An arginine-rich protein surface poses a double problem for a binder: its charged groups need polar partners when they leave water, while their long hydrocarbon stems offer surface for packing. The site studied here, on a winged helix DNA-binding domain-containing protein from Micrococcales, mixes such arginines with acidic and small nonpolar residues.

Target sequence: MASTDHAGAPGAGLDPVIHPLPRLRICALLDPVTEEEFGALRDLLGVSDSALSKQLAALSDAEYTGQRRAIRGGRSRVWVRLTPRGRRAFRAHVAALTELAAIHPSGSAQRTNKE

Starting antibody Fv: VH: EVQLLESGGGLVQPGGSLRLSCAASGFTLDEYEMSWVRQAPGKGLEWVSAIGDISGYTYYADSVKGRFTISRDNSKNTLYLQMNSLRAEDTAVYYCAKEGYLEDDPTFWGQGTLVTVSS VL: DIQMTQSPSSLSASVGDRVTITCRASQSVLSFLNWYQQKPGKAPKLLIYAASKLQSGVPSRFSGSGSGTDFTLTISSLQPEDFATYYCQQLLSYPFTFGQGTKVEIK

Predicted starting complex, target first:
Amino acid sequence: MASTDHAGAPGAGLDPVIHPLPRLRICALLDPVTEEEFGALRDLLGVSDSALSKQLAALSDAEYTGQRRAIRGGRSRVWVRLTPRGRRAFRAHVAALTELAAIHPSGSAQRTNKE
Amino acid sequence: EVQLLESGGGLVQPGGSLRLSCAASGFTLDEYEMSWVRQAPGKGLEWVSAIGDISGYTYYADSVKGRFTISRDNSKNTLYLQMNSLRAEDTAVYYCAKEGYLEDDPTFWGQGTLVTVSS
Amino acid sequence: DIQMTQSPSSLSASVGDRVTITCRASQSVLSFLNWYQQKPGKAPKLLIYAASKLQSGVPSRFSGSGSGTDFTLTISSLQPEDFATYYCQQLLSYPFTFGQGTKVEIK
């Protein structure tokens, strides 16, 4: 189930692939950089190789992440990045979360920002 | 220095085929999303197709789906657009573009190549 | 598809005028919006990316503002070389649609 059917409902713009905390954390770590080495990403997240690989597979199925092997410091390393589509999806998801967090319960007096 | 040089344009009959090339220099092609954009004579700009960075996922405008194929050859640092079943409305200058995603990585365009589809 | 509507379609202005061009998206594109300048027979030239960031080498009289659905390109003091057609483009979702263009002409 990719998204809700109701435009304007609370959380309607949330991305169901990114929203689960493990994948949200991966996207957040990848967004500010071009790419990150798999082991560094795993260590920052505090998870096993298999757990990280499972989450990356889900992101890759949505075309949100990519991987490449490259030499760094004389060693063959796996590098992970958000794809251009993935970065746009993550930033849209964060915008939707921000909007959701700003929703006021019905019946409340409207807050006026005079300053 | 980033450079993009399109080639392969020309005159072709309706129903024909043509392959456009975009030779890239000053950057590694598969590190960036690349697009084709076209402009019919006297008209506005129309996005045609894109190919993702290392992932290689491809995307197309509805007007060209099933007829055009974007691809690249990373060993030659060259982007391609294979255009089949050409129609008169495909007549345009075709530009390739290196897309930017990060705040300090702006979009760069080539100079274009003209495709004319007429009897 | 996200539709991009520019306003006006054309305008006439004198050297030194402040010129404002608007671009409206049919749904939010956040700040994924570029502005281009195009002169006849030339490729489009990037002026503004990420809605408000000035491309290197572009004069500071150009500025962009807005986010979400409403965007503005401003030329604070029009120069003779600024007579051209201007396009916006959203880059949030495929297809990366353009506005129809705004032609800025000499009065």

All structures and effects described here come from computation, not experiment. Binder residues carry the prefix VH or VL, and residues without one belong to the target. Numbering is sequential along each chain.

## Mutant 1: VL F96S

With VL F96S, the binder is predicted to fall far short of the starting design. The phenylalanine in CDR-L3 lies against target R88, whereas the serine mutant has no reliably modelled binding position. A small polar side chain probably cannot replace the broad face that a ring offers an arginine.

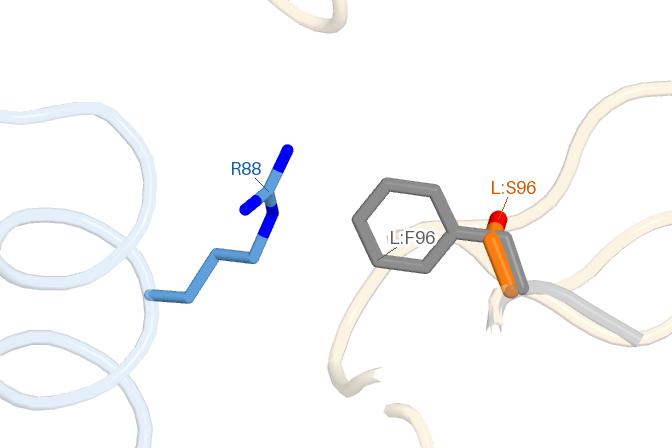
VL F96S overlaid on the earlier pose near R88, with the old side chain gray, the new one orange and target residues blue. Here and below, any dashes link polar atoms that lie close in one sampled model; a bond that most other predictions lack is treated as absent in the text.

## Mutant 2: VH D53E and VL L91K

Much weaker binding is computed for VH D53E with VL L91K. The CDR-H2 aspartate forms a salt bridge with R81 and rests against P84, while the CDR-L3 leucine only grazes R88. The mutant cannot be placed with confidence. A longer acid may misalign the salt bridge, or lysine may repel R88, but the effects are not separable.

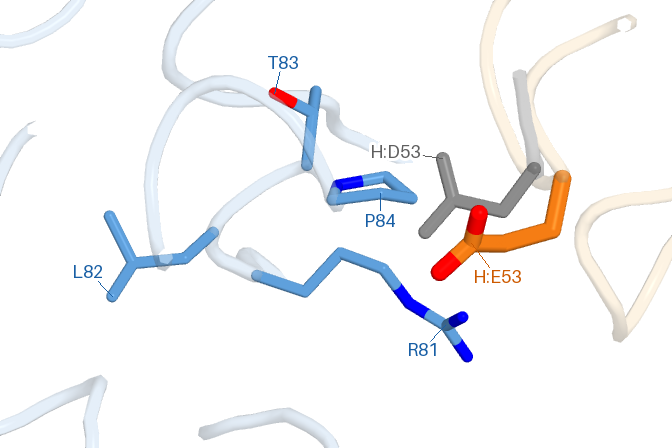
VH D53E overlaid on the earlier pose, with target R81, L82, T83 and P84.

## Mutant 3: VH D53H and VH Y101W

Modelling suggests that VH D53H with VH Y101W severely hinders recognition of the target. Both original residues touch P84, and no dependable complex emerges once they are replaced. Histidine removes the negative charge facing R81, and tryptophan adds bulk to CDR-H3. Either could be responsible.

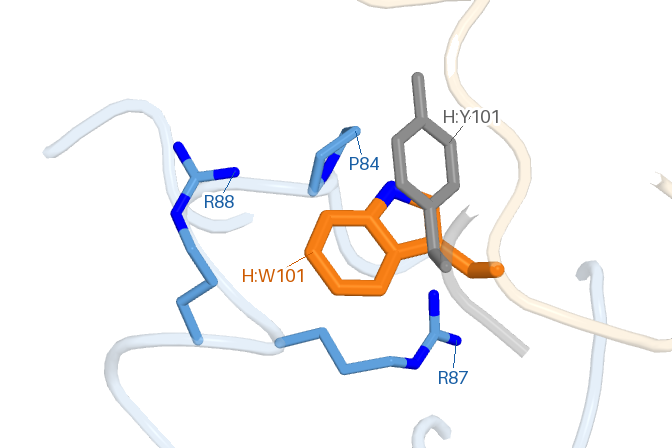
VH Y101W with target P84, R87 and R88.

## Mutant 4: VH E31D and VL L30I

If the binder acquires VH E31D and VL L30I, the complex is expected to be about as stable as before. In CDR-H1, a backbone hydrogen bond to R81 fades to a marginal contact. In CDR-L1, isoleucine covers A92 and A95 as leucine does. These conservative changes seem tolerated together, and the starting design remains the best design so far.

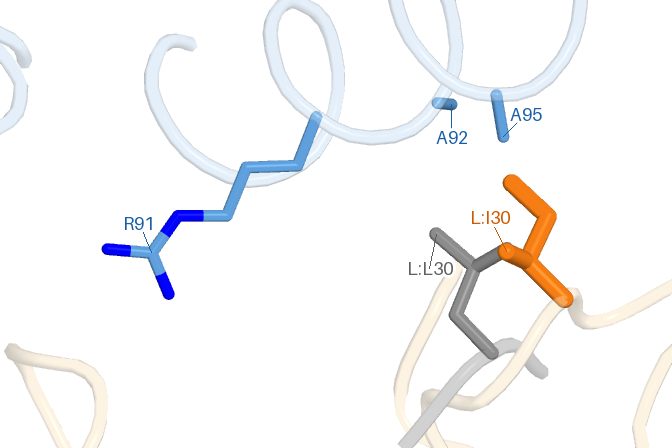
VL L30I with target R91, A92 and A95.

## Mutant 5: VH L29I and VH Y101G

The predicted effect of VH L29I with VH Y101G on binding is favorable. VH position 29, in CDR-H1, has no persistent target contact before or after. Glycine in CDR-H3 gives up the tyrosine's packing against P84, and VL F32 loses contact with R91, so the contacts do not explain the gain. Either mutation might help its loop settle. Both are carried forward in the new best design so far.

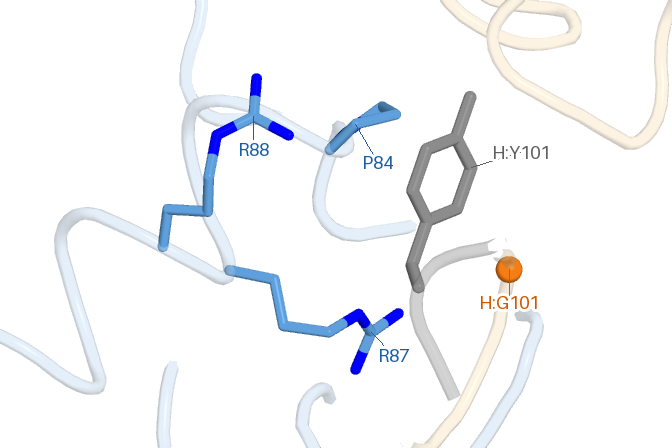
VH Y101G with target P84, R87 and R88.

## Mutant 6: VH Y59R and VL L92Q

After VH Y59R and VL L92Q, the binder is predicted to bind far more loosely than the best design so far. The CDR-H2 tyrosine hydrogen-bonds to E63 and lies against E63 and R85, while the CDR-L3 leucine makes a backbone hydrogen bond to R88. The mutant's placement is uncertain. Arginine could in principle pair with E63, but it sacrifices the ring and brings positive charge near R85. The glutamine may also contribute.

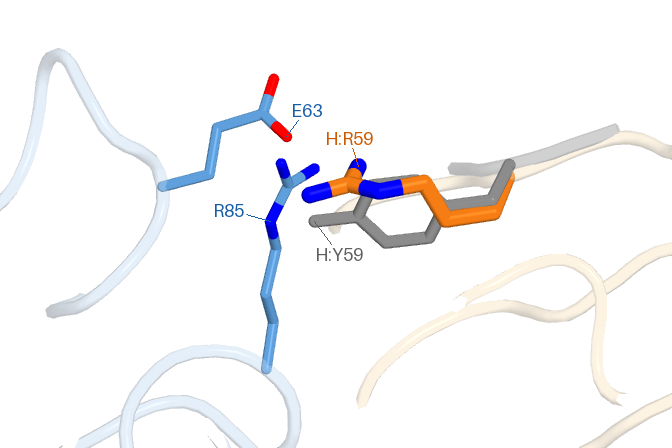
VH Y59R overlaid on the earlier pose, with target E63 and R85.

## Mutant 7: VH L102F and VL Y94F

Carrying VH L102F and VL Y94F, the modelled binder greatly underperforms the best design so far. The CDR-H3 leucine fits against V33 and R87, and the CDR-L3 tyrosine touches R85 and hydrogen-bonds to R88. No convincing arrangement is found for the mutant. Crowding by the new VH ring and loss of the VL hydroxyl are both plausible causes.

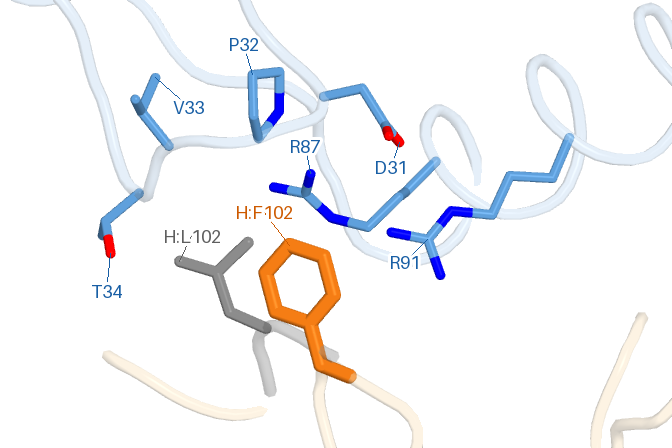
VH L102F overlaid on the earlier pose, with target D31, P32, V33, T34, R87 and R91.

## Mutant 8: VH L102Y

Weaker binding is computed for VH L102Y. Tyrosine keeps the leucine's contact with R87 and reaches R91, but no longer meets V33. This isolated change suggests that a compact aliphatic side chain suits the space beside V33 better than a long, flat ring.

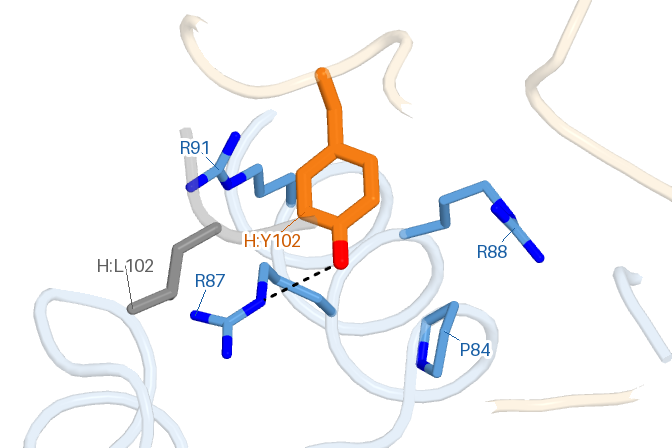
VH L102Y with target P84, R87, R88 and R91, the earlier binder overlaid on the new pose.

## Mutant 9: VL F96W

The model suggests that VL F96W hinders recognition of the target. Tryptophan still lies against R88, but VH Y59 loses its packing with E63. The larger ring may shift the neighboring interface. Taken with the serine result, this points to a preference for a ring of phenylalanine's size.

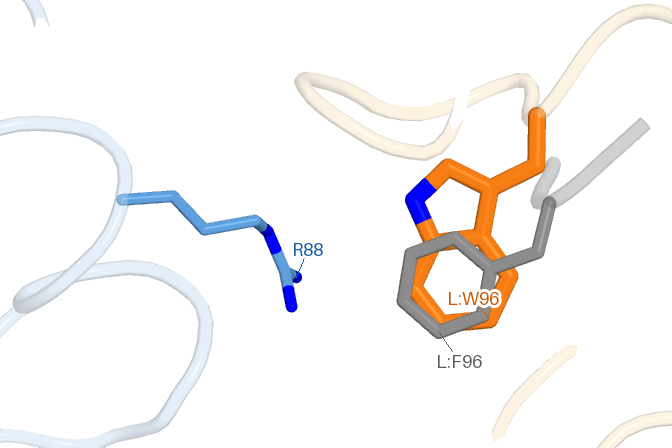
VL F96W with target R88.

## Mutant 10: VH I54G and VL V29I

Should the binder acquire VH I54G and VL V29I, the complex is expected to be far less stable. The CDR-H2 isoleucine rests against R68 and R81, whereas the CDR-L1 valine makes no lasting target contact. The mutant has no well-defined binding position. Lost packing against the arginines is the simpler explanation, although an indirect effect of the VL mutation remains possible.

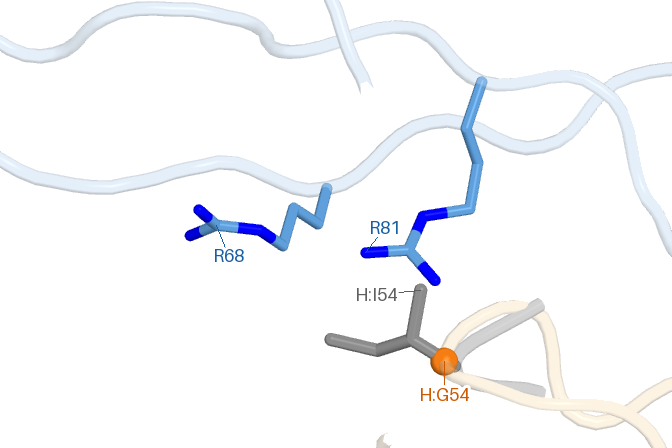
VH I54G overlaid on the earlier pose, with target R68 and R81.

## Mutant 11: VL L91I

For VL L91I, the predicted effect on binding is unfavorable. Where leucine only brushes R88, isoleucine gains a backbone hydrogen bond to it, yet VH Y57 loses its hydrogen bond to the T65 backbone. Branching closer to the main chain may adjust CDR-L3 at a cost elsewhere.

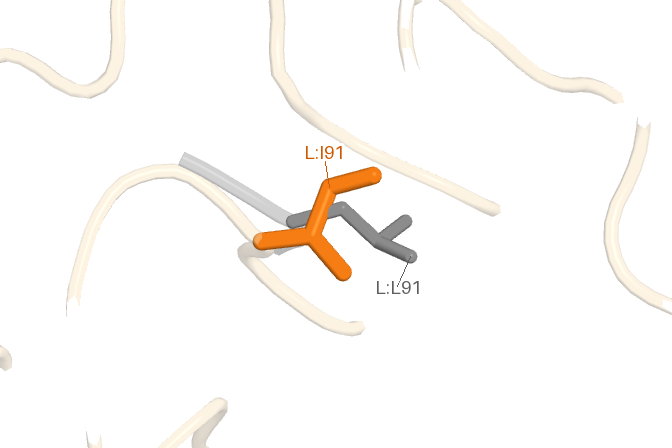
VL L91I, with no target residue near enough to be drawn.

## Mutant 12: VH E33M

After VH E33M, the binder is expected to bind much more loosely. The CDR-H1 glutamate lies against P84 and forms a salt bridge with R88, and the methionine mutant yields no trustworthy complex. Methionine offers similar length without charge, which suggests that packing alone is insufficient here.

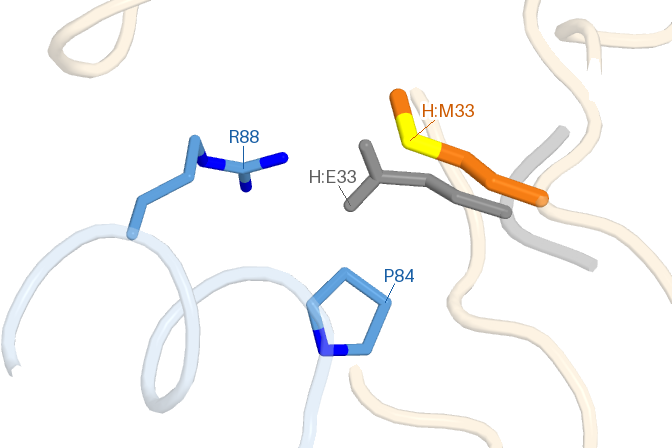
VH E33M overlaid on the earlier pose, with target P84 and R88.

## Mutant 13: VL L30P

With VL L30P, the binder is predicted to outperform the best design so far. Leucine at this stage touches only A92, whereas proline covers A92 and A95. Its compact ring may fit these small helical residues while stiffening CDR-L1. Coverage may not be the whole explanation, since leucine and isoleucine also reach both alanines in earlier designs. The mutation is carried forward.

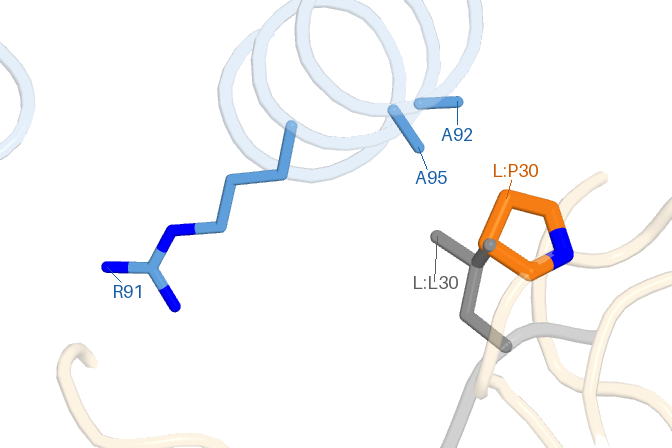
VL L30P with target R91, A92 and A95.

## Mutant 14: VH E33Q

Far weaker binding is computed for VH E33Q. Glutamate still contacts P84 and pairs with R88 in the best design so far, but the glutamine mutant cannot be positioned reliably. Because glutamine preserves the shape and can still hydrogen-bond, this result and the methionine result both implicate the negative charge.

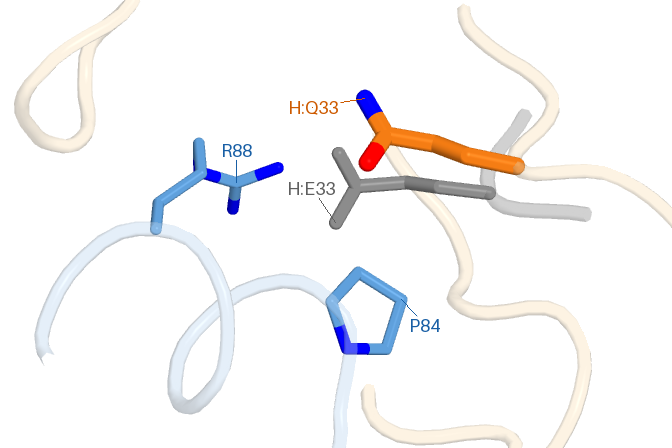
VH E33Q overlaid on the earlier pose, with target P84 and R88.

## Mutant 15: VH L102I and VL L92F

Modelling indicates that VH L102I with VL L92F impairs recognition of the target. Isoleucine retains the packing against V33 and R87 and a backbone hydrogen bond to R91, and adds contact with T34. Phenylalanine meets A92 but loses the VL leucine's packing and backbone hydrogen bond with R88, while VL P30 loses A95. The VL losses may outweigh the added contact, although neither mutation is tested alone.

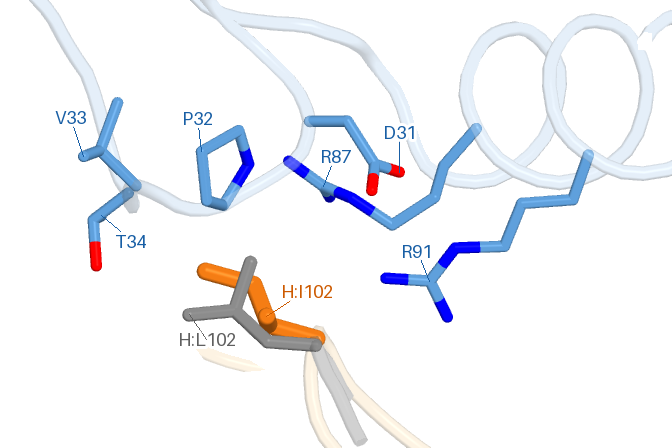
VH L102I with target D31, P32, V33, T34, R87 and R91.

## Final design and target preferences

The best design overall is mutant 13, which carries VH L29I, VH Y101G and VL L30P. It is predicted to bind far better than the starting design, with moderate confidence in the modelled interface.

Final sequence: VH: EVQLLESGGGLVQPGGSLRLSCAASGFTIDEYEMSWVRQAPGKGLEWVSAIGDISGYTYYADSVKGRFTISRDNSKNTLYLQMNSLRAEDTAVYYCAKEGGLEDDPTFWGQGTLVTVSS VL: DIQMTQSPSSLSASVGDRVTITCRASQSVPSFLNWYQQKPGKAPKLLIYAASKLQSGVPSRFSGSGSGTDFTLTISSLQPEDFATYYCQQLLSYPFTFGQGTKVEIK

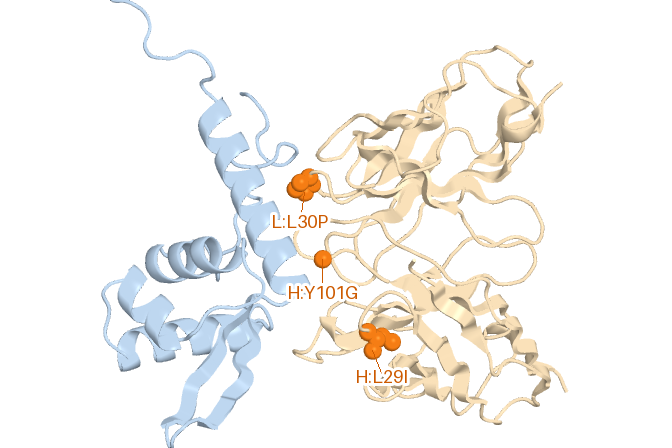
The final complex, with the target pale blue, the binder pale orange and side chains that differ from the start as orange spheres.

The predictions favor acidic side chains facing the target's arginines: VH E33 at R88, VH D53 at R81 and, in the final model, VH D104 at R91. The case for charge is strongest at VH E33, while VH D104 is untested. Around R88, they favor aromatic packing from VL F32 and VL F96, a hydrogen bond from VL Y94, and backbone hydrogen bonds from VL L91 and VL L92.

Beyond this core, the modelled interface relies on VH Y57 and VH Y59 near E63, aliphatic VH I54 against R81, VH L102 against V33 and R87, and compact VL P30 against A92 and A95. VH I29 and VH G101 are supported only as a pair. The predictions argue against neutralizing VH E33, shrinking or enlarging VL F96, placing a ring at VH position 102, or putting isoleucine at VL position 91. They also caution against gaining a local contact at the expense of established ones.